# Fitting an antibody Fv to a helical face of a DUF1798 protein

The binder covers a mostly helical surface of a DUF1798 family protein from Bacillaceae, where arginines and tyrosines lie among small polar residues. The binder is an antibody Fv, numbered sequentially along each of its chains, VH and VL. All structures here are predicted, and every effect on binding is computed from the modelled interface rather than measured.

Target: MDSLILLEELTKQLLDYNKVFVQTFEQTREKNEDGDFYSEVKPFADKVKIINDQWKEAALKETVFLGRNGIASRQIELAHEHVEKLSIQAFFVKTSRYTFINSSRTVDYTLSSILEKIAGTGKVL

Starting Fv: VH: EVQLLESGGDLIQPGGSLRLSCAASGVTISDYFMSWVRQAPGKGLEWVSIIDDEGDTYYADSVKGRFTISRDNSKNTLYLQMHSLRAEDTAVYYCARSLIFSPMDVWGKGTTVTVSS VL: DIVMTQSPSFLSASVGDRVTITCRASQGVSFVLAWYQQKPGKAPKLLIQAASELQSGVPSRFSGSGSGTEFTLTISSLQPEDFATYYCQQYLEAPLTFGQGTKVEIK

Folding the sequences together gives this model.
């Protein structure tokens, strides 16, 4: 199957991770205690990285489709970068809420846009 | 209709202190991000500070340690407490509102601070 | 801090001209970029959010484009009421930062 189906699956997984980033961020602020780097942060970030890298590769293979639908390859690269940073930043009390929430929102916007455009391919008459 | 009205601008000597107020109507400021933005005479806009809907505060490097943003939700009023004022702080000070993930869509008319010997 | 640099700082143009203003960010800001218009003695007015989304009531001759580090504001046919100073602003991260401004005057 079809590279768009793979992209759809990976995009949904990153959307789920983005929700986990926000939840983790809120828990870190509530506890007022940083996550332990080796037992919490690194293992989580490593799991996210596997999916995030696969997602980026799948999305960049679809740049013609995405570009026609208003999603530039630079948006893919920036979303990938934000996902990587969010997966770590969520565990630190000093993380700026303003920057964290905005970065999470840009990720949500890009990923949701991709899902919307993929869903649109099923509306051919 | 949302309105923001700044007050408290004055002429003051270097090293002095001043508190600006921004009274809001038609909006509950605790539901929004609130900013102070300043503009020196003949110069561009400079963002000064923002307070988010949860009360976290952020400052431009040029004012860190000297200025404090705050709000009083019962009075629906935003404040900027300024200490150790310098000549380069001379400006019109605007308050502005934004939503999460949005730029500043409502601005006050400004209040003028002049720091001069 | 993310530095926003506008060009040109000043331009002179005639009514009916196409005007283009550029804004460059020192780091990527995705599409989280606003454009404001300010007339003398007035507060700034938001024109565009999210790099390209016009605010309600803003004439369609205004348009924005770009993402990442390079953005443009275009006025397709300059009108007398468009003579003002224009600012870009990133609002992705704090500290929020404005460009230095572009003053547009009538020839």
């Amino acid at each position: 199957m079809d590279s768009l189906i793979l992209l759809e699956e990976l995009t949904k997984q990153l959307l789920d991770y983005n929700k986990v980033f926000v939840q983790t961020f809120e828990q870190t602020r509530e506890k007022n205690e940083d996550g332990d780097f080796y037992s919490e942060v690194k293992p989580f970030a490593d799991k996210v990285k596997i999916i995030n890298d696969q997602w980026k590769e799948a999305a960049l293979k679809e740049t013609v489709f995405l570009g026609r639908n208003g999603i530039a390859s630079r948006q893919i690269e920036l979303a990938h970068e934000h996902v990587e940073k969010l997966s770590i930043q969520a565990f630190f009390v000093k993380t700026s809420r303003y920057t964290f929430i905005n970065s999470s929102r840009t990720v949500d916007y890009t990923l949701s846009s991709i899902l919307e455009k993929i869903a649109g391919t099923g509306k051919v008459l | 209709e949302v309105q923001l009205l700044e007050s408290g601008g004055d002429l003051i000597q270097p090293g002095g202190s001043l508190r600006l107020s921004c009274a809001a109507s038609g909006v509950t400021i605790s539901d929004y991000f609130m900013s102070w933005v300043r503009q020196a005479p003949g110069k561009g806009l400079e963002w000064v500070s923002i307070i988010d809907d949860e009360g976290d505060t952020y400052y431009a490097d040029s004012v860190k340690g000297r200025f404090t943003i705050s709000r009083d939700n019962s009075k629906n009023t935003l404040y900027l407490q300024m200490h150790s004022l310098r000549a380069e702080d001379t400006a019109v000070y605007y308050c502005a509102r934004s939503l999460i993930f949005s730029p500043m869509d409502v601005w006050g008319k400004g209040t003028t601070v002049t720091v001069s010997s | 801090d993310i530095v926003m640099t506008q060009s040109p700082s000043f331009l002179s143009a005639s009514v009916g001209d196409r005007v283009t203003i550029t804004c460059r960010a020192s780091q990527g800001v995705s599409f989280v970029l606003a454009w404001y218009q300010q007339k003398p003695g007035k507060a700034p007015k938001l024109l565009i959010q999210a790099a390209s989304e016009l605010q309600s009531g803003v004439p369609s001759r205004f348009s924005g484009s770009g993402s990442g580090t390079e953005f443009t504001l275009t006025i397709s046919s300059l009108q007398p009421e468009d003579f003002a100073t224009y600012y870009c602003q990133q609002y992705l991260e704090a500290p929020l930062t404005f460009g230095q401004g572009t003053k547009v005057e009538i020839k």

At the start, the acidic CDR-H2 residues VH D52, D53, E54 and D56 face target R29 and R97. VH F33, I50 and Y58 and VL A94 and L96 gather around target Y98. The CDR-L3 backbone hydrogen-bonds to target Y98 and N102, while VH F101 and VL F31 lie farther along that helix, near target T106.

Each trial is built on and compared with the reference, the best design so far.

## Trial 1: VH I100->F

VH I100->F, in CDR-H3, is expected to enhance affinity and becomes the reference. The isoleucine only grazes target R105, whereas the phenylalanine lies against target R97, Y98, I101 and R105. Neighbouring VH F101 also gains a backbone hydrogen bond to target N102. The ring probably fills an underused patch of nonpolar surface, which includes the arginines' aliphatic stems.

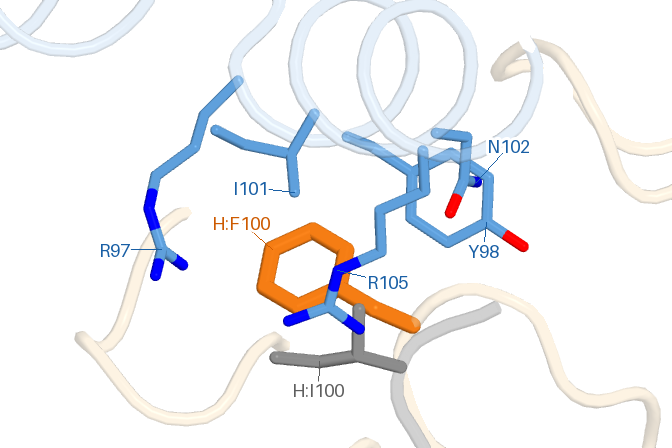
VH I100->F beside target R97, Y98, I101, N102 and R105, with the old side chain gray, the new one orange and the target's residues blue. These views use one predicted model apiece and draw its polar contacts as dashes; the text follows the consensus of the predictions, so the two can differ.

## Trial 2: VH E54->R

VH E54->R, in CDR-H2, is expected to reduce affinity sharply, so the reference stands. The glutamate forms salt bridges with target R29 and R97, despite sitting near the like-charged target E26. With arginine, the Fv cannot be placed reliably. Charge reversal beside the target's arginines may be unfavorable in this background, but no dependable contacts confirm that.

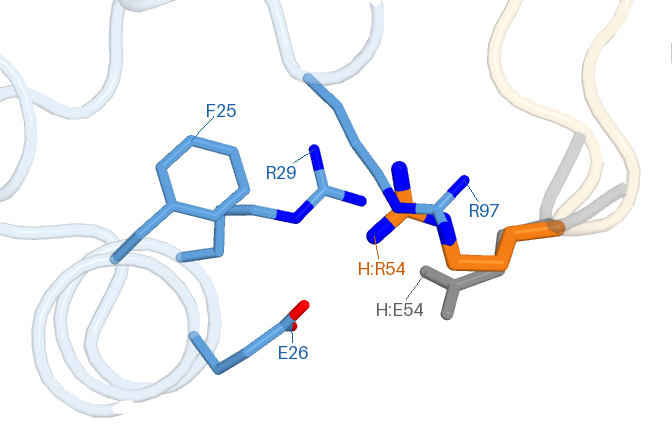
VH E54->R laid onto the earlier design's pose, with target F25, E26, R29 and R97.

## Trial 3: VH D56->E

Lengthening another CDR-H2 acid, VH D56->E, is expected to reduce affinity greatly and is dropped. The glutamate preserves the aspartate's salt bridge to target R29, but VH E54 loses its own bridge to that arginine. The extra methylene may upset a geometry that lets the acids share R29.

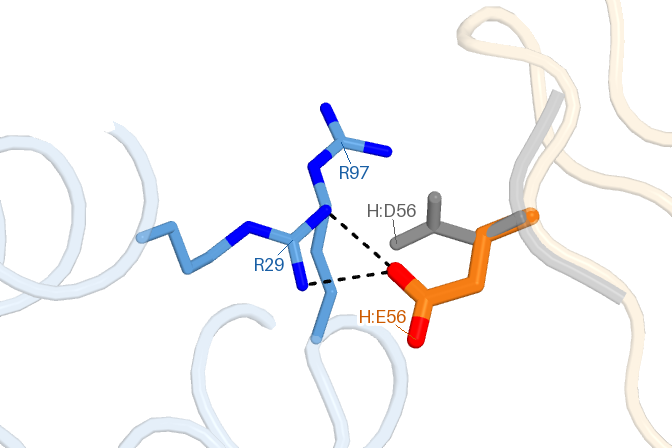
VH D56->E with target R29 and R97.

## Trial 4: VH D56->I

With VH D56->I, a large reduction in affinity is expected, and aspartate stays. Isoleucine cannot form the salt bridge to target R29, and the model finds no trustworthy binding arrangement. Since glutamate also fares badly, the site seems to need both the charge and the short reach of aspartate.

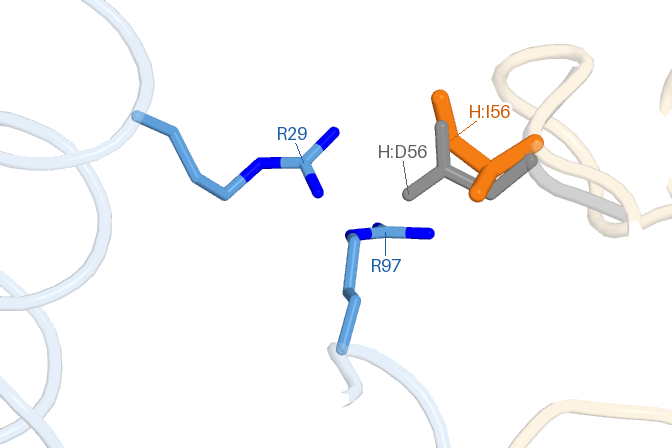
VH D56->I laid onto the earlier design's pose, with target R29 and R97.

## Trial 5: VL L96->S

VL L96->S, in CDR-L3, is expected to reduce affinity substantially and is not kept. The leucine rests against target Y98, and with serine the placement of the Fv becomes uncertain. A small polar side chain presumably leaves a gap in the hydrophobic enclosure around that tyrosine.

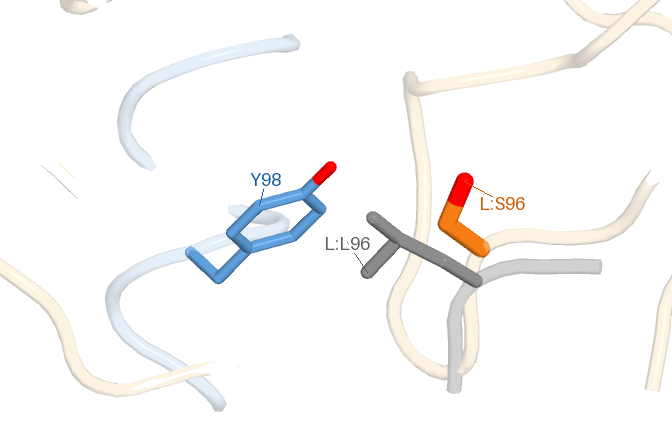
VL L96->S with target Y98.

## Trial 6: VL Y91->W

The CDR-L3 substitution VL Y91->W is expected to reduce affinity steeply, leaving the reference unchanged. VL Y91 hydrogen-bonds to target Y98 and N102 through its backbone. Tryptophan could in principle do the same, yet no reliable complex emerges. The bulkier indole may displace the loop that presents those backbone groups.

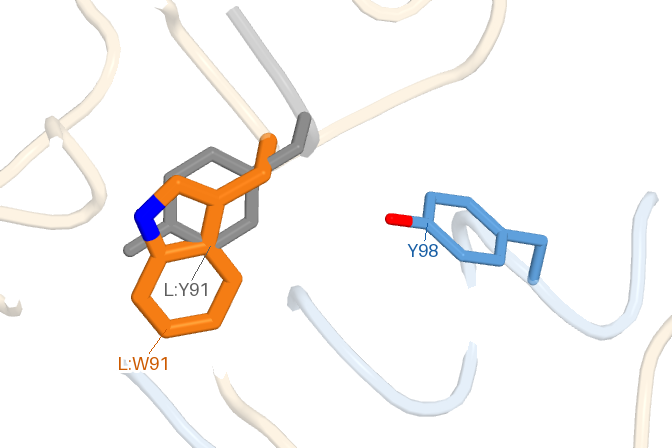
VL Y91->W with target Y98.

## Trial 7: VH S102->K

VH S102->K, in CDR-H3, is expected to enhance affinity and joins VH F100 in the reference. Neither serine nor lysine touches the target consistently, so the contacts do not explain the gain. An indirect effect on loop conformation is possible.

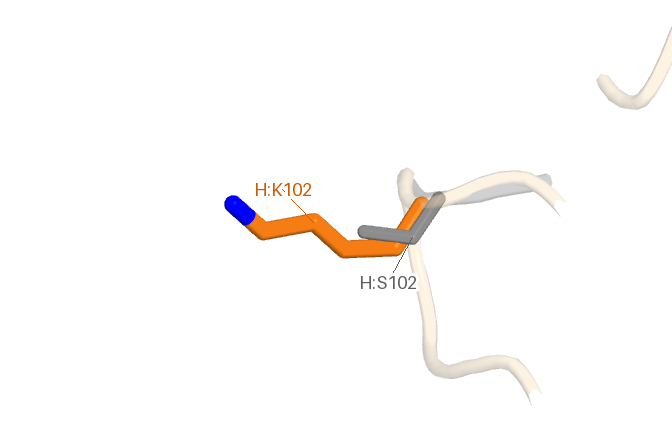
VH S102->K, with no target residue close enough to be drawn.

## Trial 8: VH D56->E

On the reference carrying VH K102, VH D56->E is again expected to reduce affinity greatly and is discarded. The aspartate bridges to target R29, while the glutamate variant this time has no well-defined position on the target. The repeat supports the idea that length matters here as well as charge.

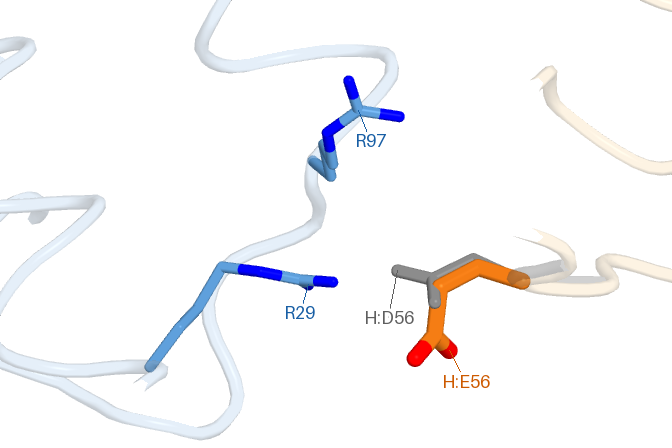
VH D56->E laid onto the earlier design's pose, with target R29 and R97.

## Trial 9: VH F33->I

Enhanced affinity is expected from VH F33->I, in CDR-H1, and it is carried forward. Both side chains contact target Y98, so no new partner accounts for the improvement. The smaller, branched isoleucine may simply fit the tyrosine better while keeping its surroundings nonpolar.

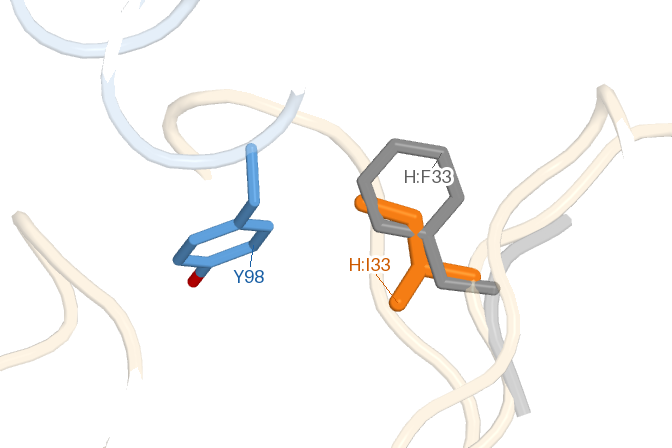
VH F33->I with target Y98.

## Trial 10: VH F101->P

VH F101->P, in CDR-H3, is expected to reduce affinity severely, and phenylalanine is retained. Its ring lies along target R105, T106 and Y109, and its backbone hydrogen-bonds to target N102. Proline, which has neither an aromatic ring nor an amide hydrogen, makes no lasting contact.

VH F100 also shifts from target R97, Y98 and I101 toward R105 and T106, suggesting that the loop is reshaped. A new hydrogen bond from VL E53 to target Y109 does not compensate.

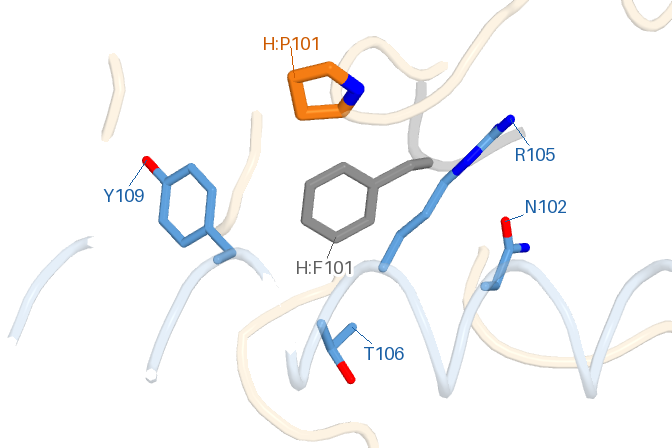
VH F101->P with target N102, R105, T106 and Y109.

## Trial 11: VH E54->R

Now that the reference includes VH I33 and K102, VH E54->R is expected to leave affinity about the same, and it is not adopted. The arginine gives up the salt bridges to target R29 and R97 for one to target E26. It still leans on R97 despite their like charges, and VH F100 gains contact with target R105.

These exchanges may roughly cancel. The contacts do not show why the same substitution is so costly in trial 2, but its effect appears to depend on the background.

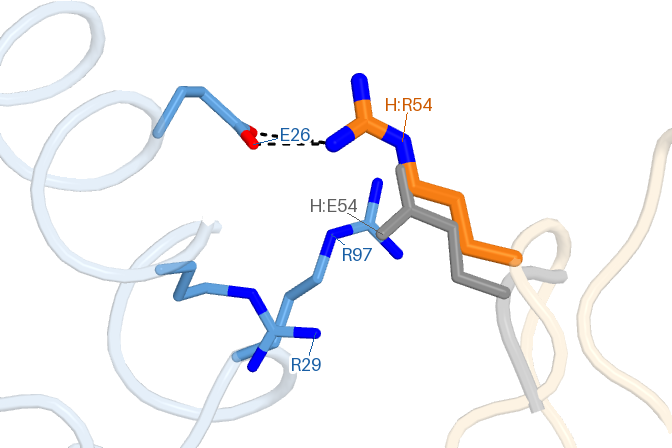
VH E54->R with target E26, R29 and R97.

## Trial 12: VH Y58->D

Little change in affinity is expected from VH Y58->D, in CDR-H2, so tyrosine stays. Its ring contacts target S96 and Y98, and it hydrogen-bonds to the backbone of target R97 and Y98. Aspartate instead hydrogen-bonds to S96, while VH D56 settles against R97. These new contacts, and perhaps extra negative charge near the arginines, may offset the lost ring.

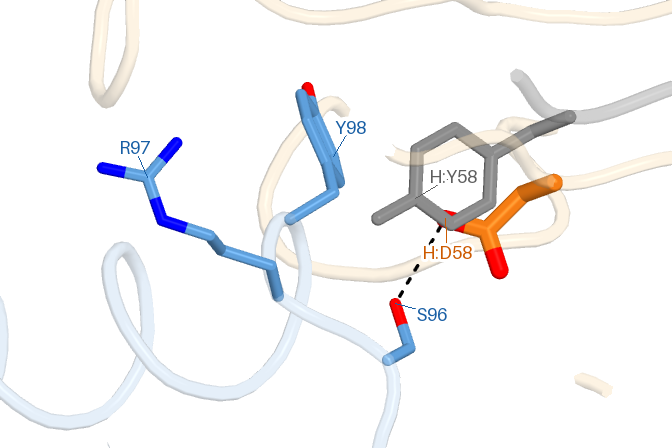
VH Y58->D with target S96, R97 and Y98.

## Trial 13: VL E53->K

VL E53->K, in CDR-L2, is expected to have no appreciable effect on affinity and is set aside. The glutamate just brushes target Y109, and the lysine has no persistent partner. Charge probably matters little at so peripheral a contact.

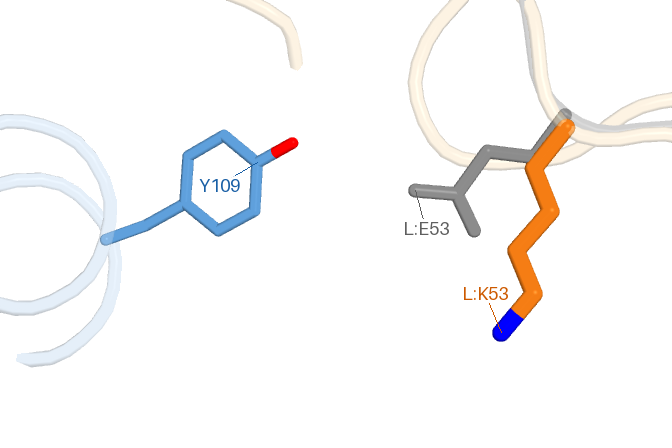
VL E53->K with target Y109.

## Trial 14: VL G28->R

With VL G28->R, in CDR-L1, expected affinity is essentially unchanged, and the reference holds. Glycine scarcely reaches target L78. Arginine lies against target L78 and E81 and forms a salt bridge with E81, but also approaches target R74. Elsewhere, VL E53 gains a hydrogen bond to target Y109, and VH E54 comes near target E26. The like-charge encounters may cancel the benefit of the added contacts.

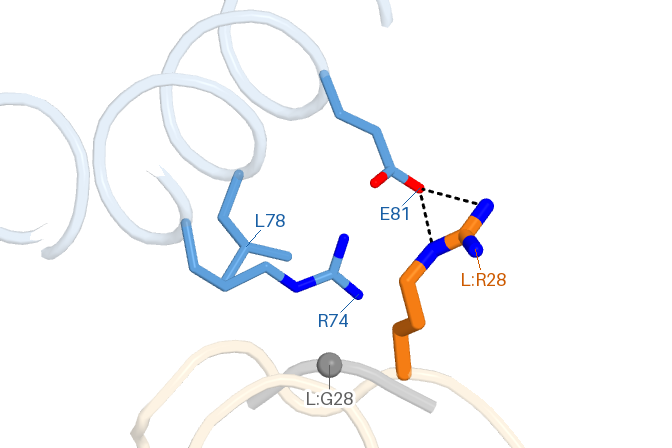
VL G28->R with target R74, L78 and E81.

## Trial 15: VL V32->A

VL V32->A, in CDR-L1, is expected to enhance affinity and enters the reference. Valine presses against target T106, which alanine only skims. However, VH F100 gains side-chain contact and a backbone hydrogen bond with target R105, and VL F31 reaches target Q75. Removing bulk seems to let the surrounding loops seat better.

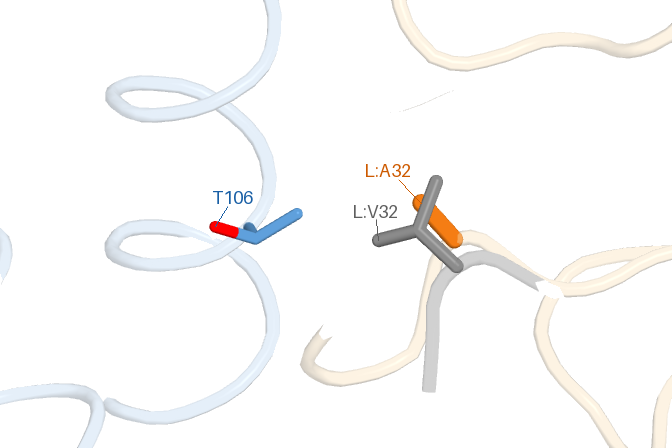
VL V32->A with target T106.

## Trial 16: VH F101->H

VH F101->H is expected to reduce affinity greatly and is not retained. Histidine keeps the backbone hydrogen bond to target N102 and the contacts with target R105 and T106, even adding a hydrogen bond to T106. But it loses target Y109, as do VL A50 and E53. Taken with proline, this suggests that the position needs a large nonpolar ring reaching Y109, and that the backbone bond alone is insufficient.

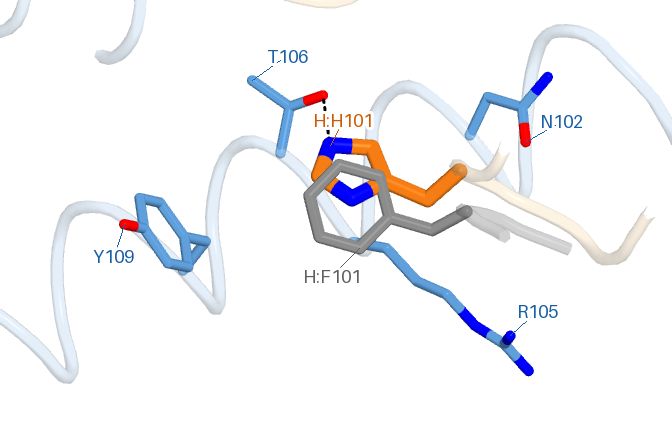
VH F101->H with target N102, R105, T106 and Y109.

## The resulting design

The best design is the reference from trial 15, carrying VH F33->I/I100->F/S102->K and VL V32->A. Its interface is confidently predicted, and it is expected to have much higher affinity than the starting Fv. Its footprint extends to the VL framework, where S67 and T69 hydrogen-bond to target Q75 and R74, respectively.

Final Fv: VH: EVQLLESGGDLIQPGGSLRLSCAASGVTISDYIMSWVRQAPGKGLEWVSIIDDEGDTYYADSVKGRFTISRDNSKNTLYLQMHSLRAEDTAVYYCARSLFFKPMDVWGKGTTVTVSS VL: DIVMTQSPSFLSASVGDRVTITCRASQGVSFALAWYQQKPGKAPKLLIQAASELQSGVPSRFSGSGSGTEFTLTISSLQPEDFATYYCQQYLEAPLTFGQGTKVEIK

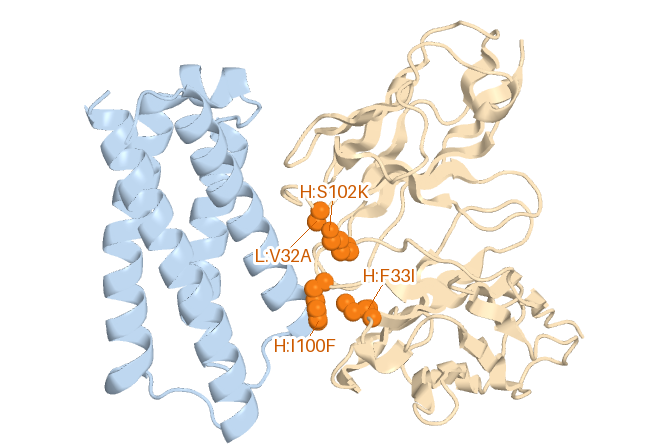
The whole final complex, with the target pale blue, the binder pale orange and the side chains that differ from the start as orange spheres.

## What this target wants

The predictions favor a nonpolar enclosure for target Y98, with isoleucine at VH 33 and leucine at VL 96. Along the helix out to target Y109, they favor phenylalanines at VH 100 and 101, with a small VL 32 apparently making room. Tyrosine at VL 91 supports the backbone hydrogen bonds to target Y98 and N102. Facing target R29 and R97, they favor an acidic CDR-H2, particularly aspartate at VH 56. Lysine at VH 102 helps for reasons the contacts do not reveal.

The predictions argue against glutamate or isoleucine at VH 56, proline or histidine at VH 101, serine at VL 96 and tryptophan at VL 91. Arginine at VH 54 is neutral at best, and the charges tried at VH 58, VL 28 and VL 53 bring no expected gain in affinity.